# Editing a nanobody against a molybdopterin synthase subunit

The target is the molybdopterin synthase sulfur carrier subunit from Planctomycetota: MQVKVLLFAAAKEAAGCDSISVEVPDDASAGEVADALAGVLPSIVDLMPSCRLAIDNEYVGRDTIVSAGHEIALIPPVSGG

The starting binder is a nanobody: QVQLVESGGGSAQPGGSLRLSCAVSGSLSDTYLMGWFRQAPGKQRELVARIDSGGVVINYADSVKGRFTISRDNGWNTVYLQSNSLKPEDSAVYYCNVYDYDPAELLIRIYWGQGTQVTVSS

The predicted pose of the binder on its target:
């Protein structure tokens, strides 16, 4: 299945795009999606531990199972702007 | 399609060595990572080592530092894990893994091998 990751603020600037899709097996966690993103984009690897993950405007834990059609927001800390 | 084929698993005595290999076939983009994960019974899968497409080692798990070495063959898309000074705690199924990023589609694909068993006598 494909899961879309929405990129905001510092994450958007570091990645150079608004969103990236990740093709994962069924029953993938939000953390697996985030790890794949950090793994292939070195520009965000240092930022990733400070980011929060959100689905449907609610923060989720890394163990949260994602579904097809979900969009995961990668939200960097507010202090860096 | 991309396929990952692991080899080199088996049994070892404590203090022994095994060399795991993972051959990657199919088409990868210019931006990818290769790595090894392992999963022991009753535990979650954990990262063991990761190397980028340029041959630069990115990470080792603390539990294997100084004992395991990840490397790759630049000409044949093969990644190796040289596993020295093996301990019973290293017993697990070892999985080869690839993260492949296609920037034209803004898409990351994740590939896993079927796994190879490593068993270290207690």
């Amino acid at each position: 299945m494909q899961v879309k990751v929405l990129l905001f603020a510092a994450a958007k600037e570091a990645a150079g795009c608004d969103s990236i899709s990740v093709e994962v097996p069924d029953d993938a966690s939000a953390g697996e999606v985030a790890d794949a993103l950090a793994g292939v984009l070195p520009s965000i690897v240092d930022l990733m531990p400070s980011c929060r993950l959100a689905i449907d405007n609610e923060y989720v834990g890394r163990d949260t199972i994602v579904s097809a059609g979900h969009e995961i927001a990668l939200i960097p800390p507010v202090s860096g702007g | 399609q991309v396929q990952l084929v692991e080899s080199g698993g088996g049994s070892a005595q404590p203090g022994g060595s095994l060399r795991l290999s993972c051959a990657v076939s199919g088409s990868l983009s210019d931006t990818y990572l290769m790595g090894w994960f392992r999963q022991a019974p009753g535990k979650q899968r954990e990262l063991v080592a990761r190397i980028d497409s340029g041959g630069v080692v990115i990470n080792y798990a603390d539990s294997v530092k100084g004992r395991f070495t990840i490397s790759r063959d630049n000409g044949w898309n093969t990644v190796y894990l040289q596993s020295n000074s093996l301990k019973p705690e290293d017993s697990a199924v070892y999985y080869c893994n690839v993260y492949d990023y296609d920037p034209a589609e803004l898409l990351i694909r994740i590939y896993w091998g079927q796994g190879t068993q490593v068993t270290v006598s207690s």

The site on the target spans a strand from Ser19 to Val24, nearby Gln2, a helical stretch from Glu32 to Val40, and loop residues Cys17, Pro25 and Leu41. The nanobody meets it mainly through CDR3. Numbering is sequential along each chain, and every edit is to the nanobody.

All structures and binding outcomes here are computed, not measured. Each variant is built on the running best and compared with it.

## Tyr99 to Met

What happens when Tyr99 in CDR3 becomes methionine?

Result: The variant is a poorer predicted binder. Tyr99 rests against Ala36 on the target's helix, whereas the Met99 variant has no reliable placement. A flexible chain may cover that surface less well than a flat ring.

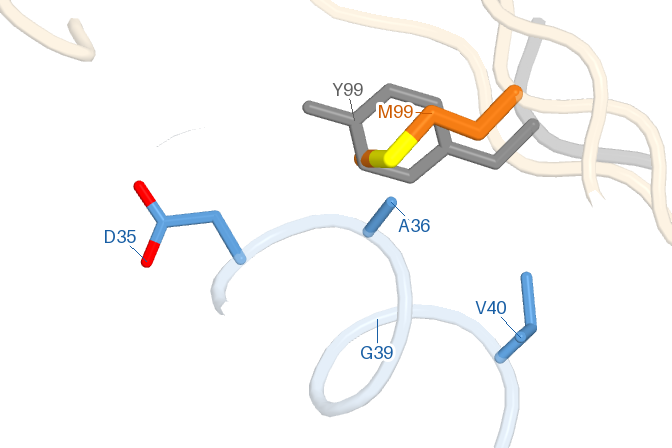
Tyr99 to Met beside target Asp35, Ala36, Gly39 and Val40, with the old side chain gray, the new one orange and target residues blue. Dashes in these pictures mark polar contacts in a single prediction; some don't hold up in repeat predictions, and the text doesn't count them.

## Leu106 to Pro

How does proline fare in place of CDR3's Leu106?

Result: This is a better predicted binder and becomes the running best. Position 106 trades contact with target Cys17 for Ile20 and keeps its backbone hydrogen bond to target Ser21. The binder's Ile110 gains a backbone bond to target Glu23, while its Tyr101 loses touch with Ile20. Proline restricts the backbone, which may hold CDR3 in a shape suited to pairing with the target strand.

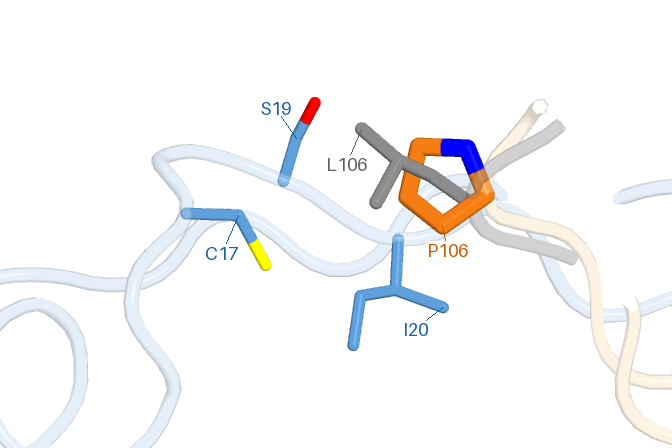
Leu106 to Pro, with target Cys17, Ser19 and Ile20.

## Pro106 to Val

What does valine do at the same position?

Result: It makes a poorer predicted binder. Both residues touch target Ile20 and bond to the Ser21 backbone, so contacts do not explain the difference. Proline's rigidity may be what leucine and valine both lack.

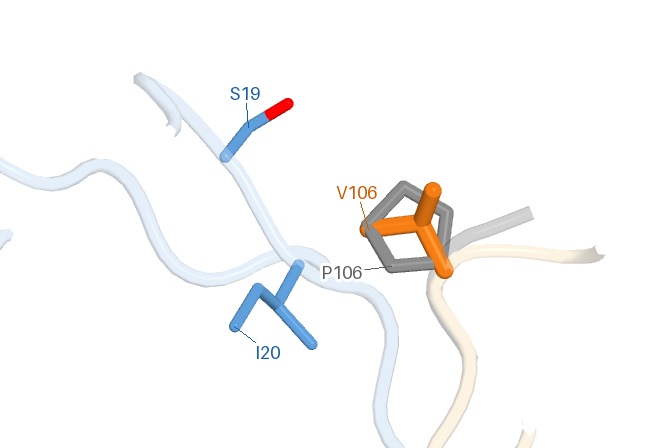
Pro106 to Val, with target Ser19 and Ile20.

## Arg109 to Phe

What follows from changing CDR3's Arg109 to phenylalanine?

Result: A far poorer predicted binder emerges. Arg109 lies against target Glu23 and forms a salt bridge with it; with Phe109, the complex cannot be modelled confidently. An uncharged ring probably makes an unsuitable neighbor for that carboxylate.

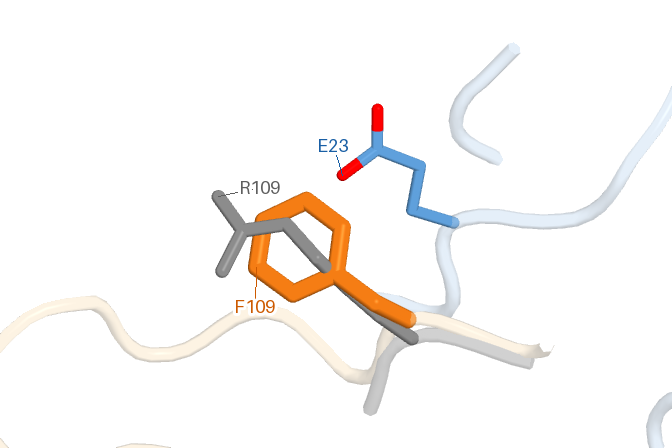
Arg109 to Phe, overlaid on the earlier design's pose, with target Glu23.

## Asp52 to Asn

How does the design respond when Asp52 in CDR2 becomes asparagine?

Result: The edit yields a poorer predicted binder. It removes a negative charge, but neither residue contacts the target consistently, leaving the decline unexplained.

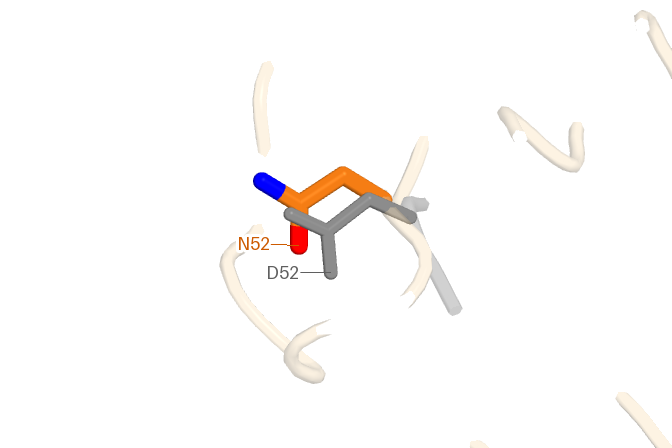
Asp52 to Asn, with no target residue close enough to draw.

## Tyr99 to His, Pro106 to Thr, Ile108 to Met, Arg109 to Tyr

What do these CDR3 edits do together?

Result: They give a far poorer predicted binder, whose position on the target is uncertain. In the running best, Tyr99 covers the target helix, Pro106 and Arg109 lie along the strand, and Ile108 reaches target Ile20, Val22, Ala36, Leu37 and Val40. No single edit can be blamed.

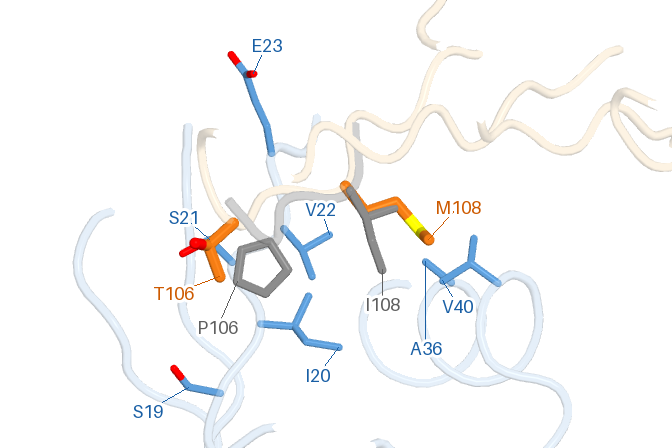
Ile108 to Met and Pro106 to Thr, overlaid on the earlier pose, with target Ser19 to Glu23, Ala36 and Val40.

## Leu107 to Ile

What happens when CDR3's Leu107 becomes its isomer, isoleucine?

Result: The variant is a comparable predicted binder, and Leu107 stays. Leucine touches target Ser21 and Val22, while isoleucine touches Gln2 and Ser21. This face of the strand seems to accept either shape.

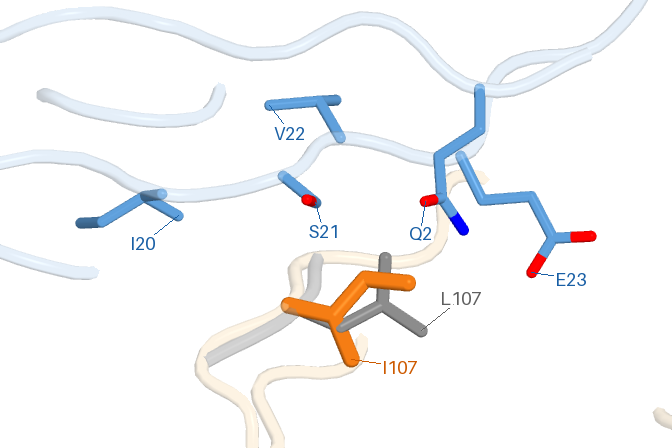
Leu107 to Ile, with target Gln2 and Ile20 to Glu23.

## Tyr101 to Trp

How does tryptophan fare in place of CDR3's Tyr101?

Result: The new running best is this variant, a better predicted binder. Tyr101 meets target Val40 and Leu41, whereas Trp101 meets Ile20 and Val40. The larger ring may help by spanning the hydrophobic surface between strand and helix.

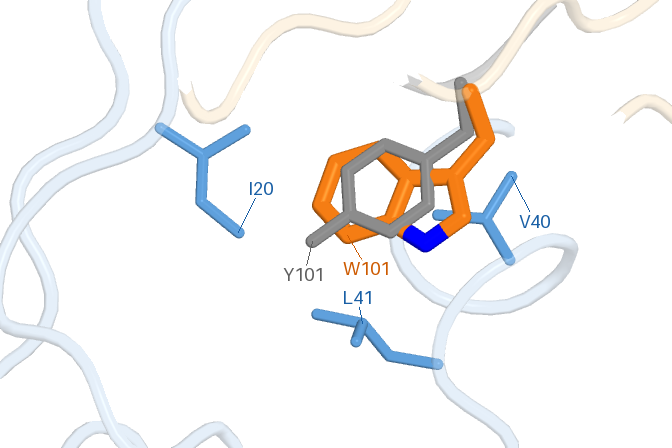
Tyr101 to Trp, with target Ile20, Val40 and Leu41.

## Tyr99 to Asn, Leu107 to Met, Ile108 to Thr, Arg109 to Phe

What is the combined effect of these CDR3 edits?

Result: The combination is a far poorer predicted binder, with no dependable binding geometry. Smaller polar residues replace Tyr99 and Ile108, which face largely nonpolar target surface, and Arg109's charge no longer meets target Glu23. Phe109 was already damaging alone, so the other edits' shares are unknown.

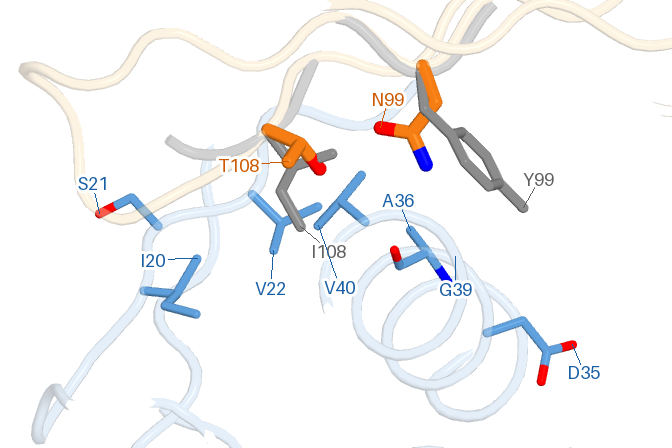
Ile108 to Thr and Tyr99 to Asn, overlaid on the earlier pose, with target Ile20 to Val22, Asp35, Ala36, Gly39 and Val40.

## Arg109 to Phe in the Trp101 design

What does Phe109 do as the sole edit, with Trp101 present?

Result: Again the variant is a far poorer predicted binder. The side chain that paired with target Glu23 is gone, and the modelled complex is unreliable. Trp101 evidently does not compensate.

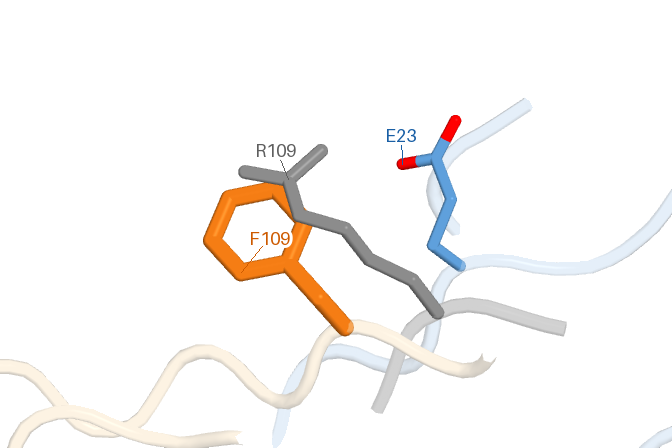
Arg109 to Phe, with target Glu23.

## Leu107 to Val

How does the design respond to valine at position 107?

Result: Valine makes it a far poorer predicted binder. Leu107 leans on target Ser21 and Val22, but the Val107 variant cannot be placed with confidence. Isoleucine shares valine's branching near the backbone and is tolerated, so shorter reach is the likelier cause.

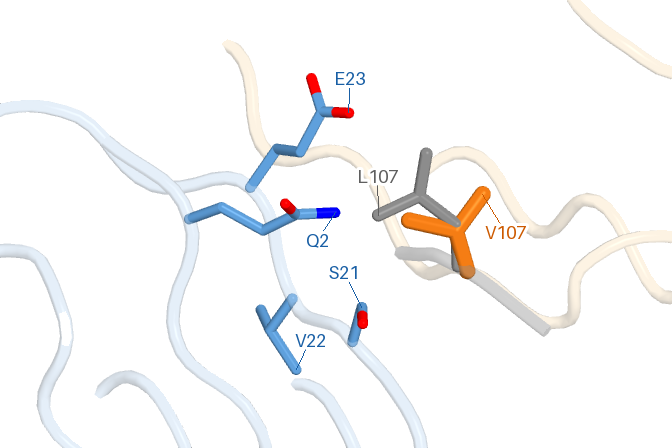
Leu107 to Val, with target Gln2 and Ser21 to Glu23.

## Arg50 to Lys, Tyr99 to Lys, Leu107 to Arg, Arg109 to Tyr

What comes of this set of CDR2 and CDR3 edits?

Result: It produces a far poorer predicted binder with an uncertain docking position. Positive charges replace Tyr99 against target Ala36, Gly39 and Val40, and Leu107 against Ser21 and Val22, while the charge facing Glu23 disappears. These mismatches may all contribute; the binder's Arg50 had no stable contact to lose.

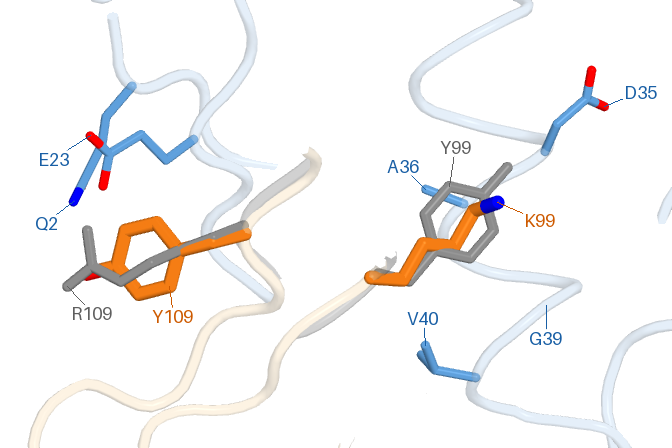
Tyr99 to Lys and Arg109 to Tyr, overlaid on the earlier pose, with target Gln2, Glu23, Asp35, Ala36, Gly39 and Val40.

## Thr31 to Ser

What happens when Thr31 in CDR1 becomes serine?

Result: Predicted binding is essentially unchanged, and Thr31 stays. Neither residue engages the target steadily, so the missing methyl group probably matters little.

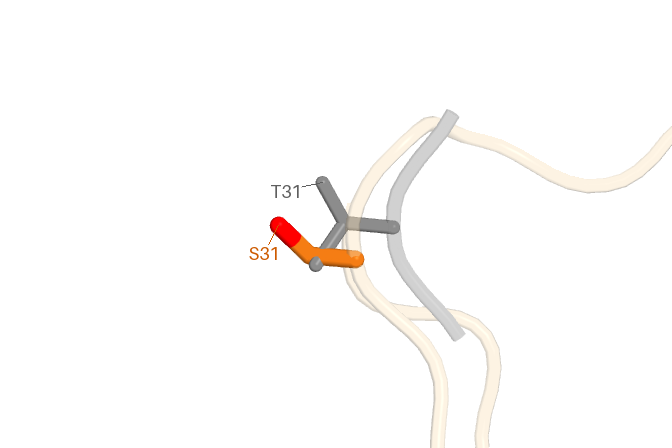
Thr31 to Ser, with no target residue close enough to draw.

## Arg50 to Lys

How does lysine fare at CDR2's position 50 on its own?

Result: The variant is a poorer predicted binder. Arg50 has no lasting target contact in this design, and Lys50 keeps the charge and only grazes target Gly39. The contacts offer no clear reason.

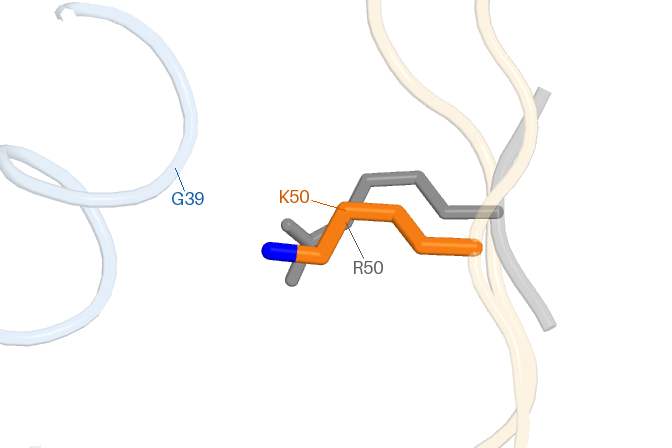
Arg50 to Lys, with target Gly39.

## Arg109 to Tyr

What does tyrosine alone do at position 109?

Result: Like phenylalanine, it gives a far poorer predicted binder with no trustworthy placement. Its hydroxyl apparently cannot stand in for arginine's long, charged side chain beside target Glu23.

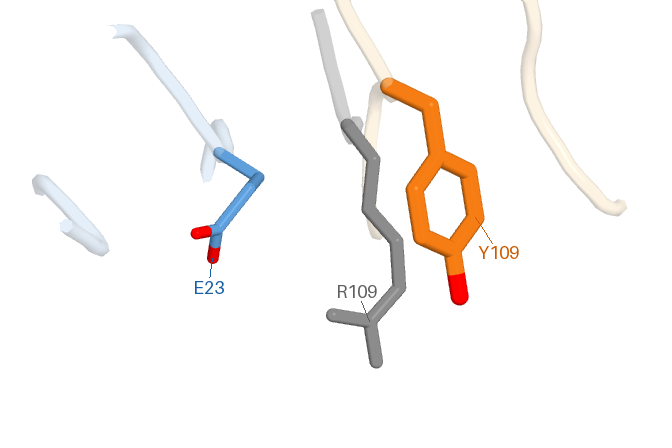
Arg109 to Tyr, with target Glu23.

## Asp52 to Asn, Ile58 to Leu, Trp101 to Tyr, Ile110 to Leu

What do these CDR2 and CDR3 edits do together?

Result: They make a better predicted binder, which becomes the running best. Leu110 lies against target Glu23, Val24 and Pro25, where Ile110 met Val22, Val24 and Ala36, and it still hydrogen-bonds to Glu23. In CDR2, Leu58 gains contact with target Gly39, which Asn52 just brushes. The restored Tyr101 keeps target Ile20 and Val40 and adds Leu41.

Elsewhere in the binder, Tyr99 gains a hydrogen bond to target Glu32, Leu107 trades target Val22 for Gln2, Ile108 leaves target Ala36, and Arg109 loses its salt bridge to Glu23.

No edit can take sole credit. Asn52 alone was unfavorable and Tyr101 reverses an earlier gain, so either the leucines outweigh them or the edits act differently together.

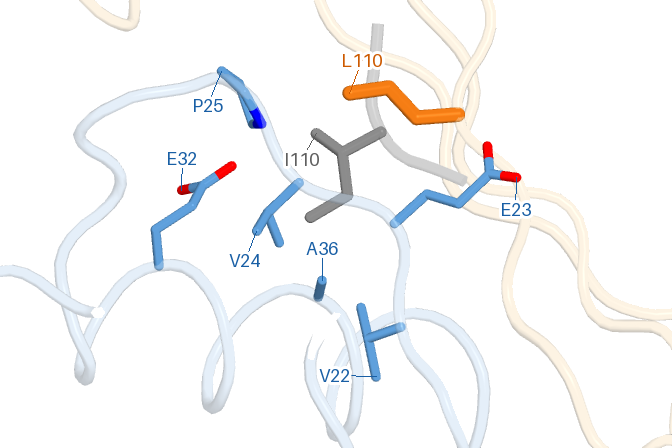
Ile110 to Leu, with target Val22 to Pro25, Glu32 and Ala36.

## Leu33 to Ile, Pro106 to Asn, Leu107 to Thr, Ile108 to Gln

How does the design respond to these CDR1 and CDR3 edits?

Result: The variant is a far poorer predicted binder, and its placement is unresolved. Leu33, which touches target Gly39, changes shape, while three consecutive nonpolar residues along the target strand turn polar. Burying polar groups near target Ile20, Val22 and Leu37 is plausibly costly, though the edits cannot be separated.

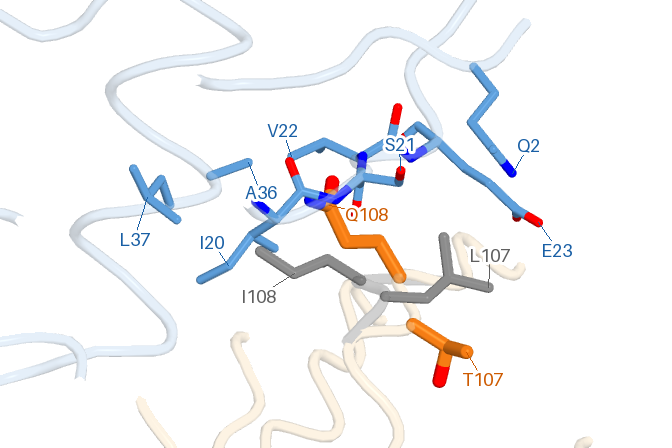
Ile108 to Gln and Leu107 to Thr, overlaid on the earlier pose, with target Gln2, Ile20 to Glu23, Ala36 and Leu37.

## The final design

The best design overall is: QVQLVESGGGSAQPGGSLRLSCAVSGSLSDTYLMGWFRQAPGKQRELVARINSGGVVLNYADSVKGRFTISRDNGWNTVYLQSNSLKPEDSAVYYCNVYDYDPAEPLIRLYWGQGTQVTVSS

It differs from the start by Asp52 to Asn, Ile58 to Leu, Leu106 to Pro and Ile110 to Leu. It is a far better predicted binder, with a moderately confident modelled interface.

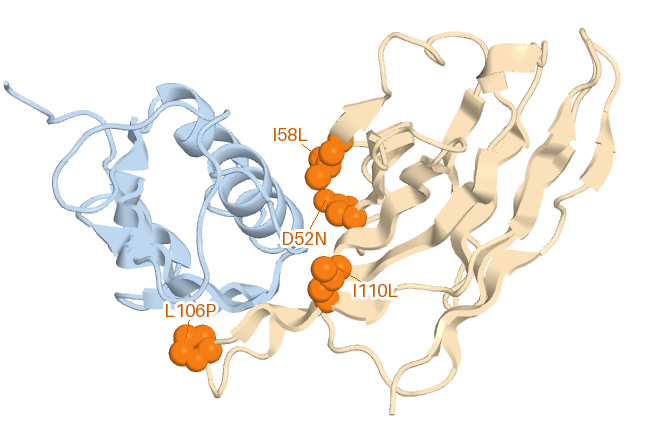
The final complex, with the target pale blue, the binder pale orange and side chains that differ from the start as orange spheres.

## What this target wants from a binder

The predictions favor a CDR3 that pairs with the target strand through backbone hydrogen bonds to Ser21 and Glu23. Along it, they prefer proline at binder position 106 and leucine or isoleucine at 107. The binder's Ile108 fills the hydrophobic patch of target Ile20, Val22, Leu37 and Val40, although it was never edited alone, and Leu110 extends the contact to target Pro25.

Binder position 109 favors arginine over aromatic rings, even though the final design keeps its contact with target Glu23 without the salt bridge.

Against the helix, the predictions favor aromatic binder residues: tyrosine at 99, and tryptophan or tyrosine at 101. In the final model, the binder's Leu33 and Leu58 flank target Gly39, and its Arg50 forms a salt bridge with target Glu32.

The changes they disfavor are valine at 106 or 107, methionine at 99, lysine at 50, asparagine at 52 on its own, and sets of edits that put polar or charged side chains into CDR3's nonpolar contacts.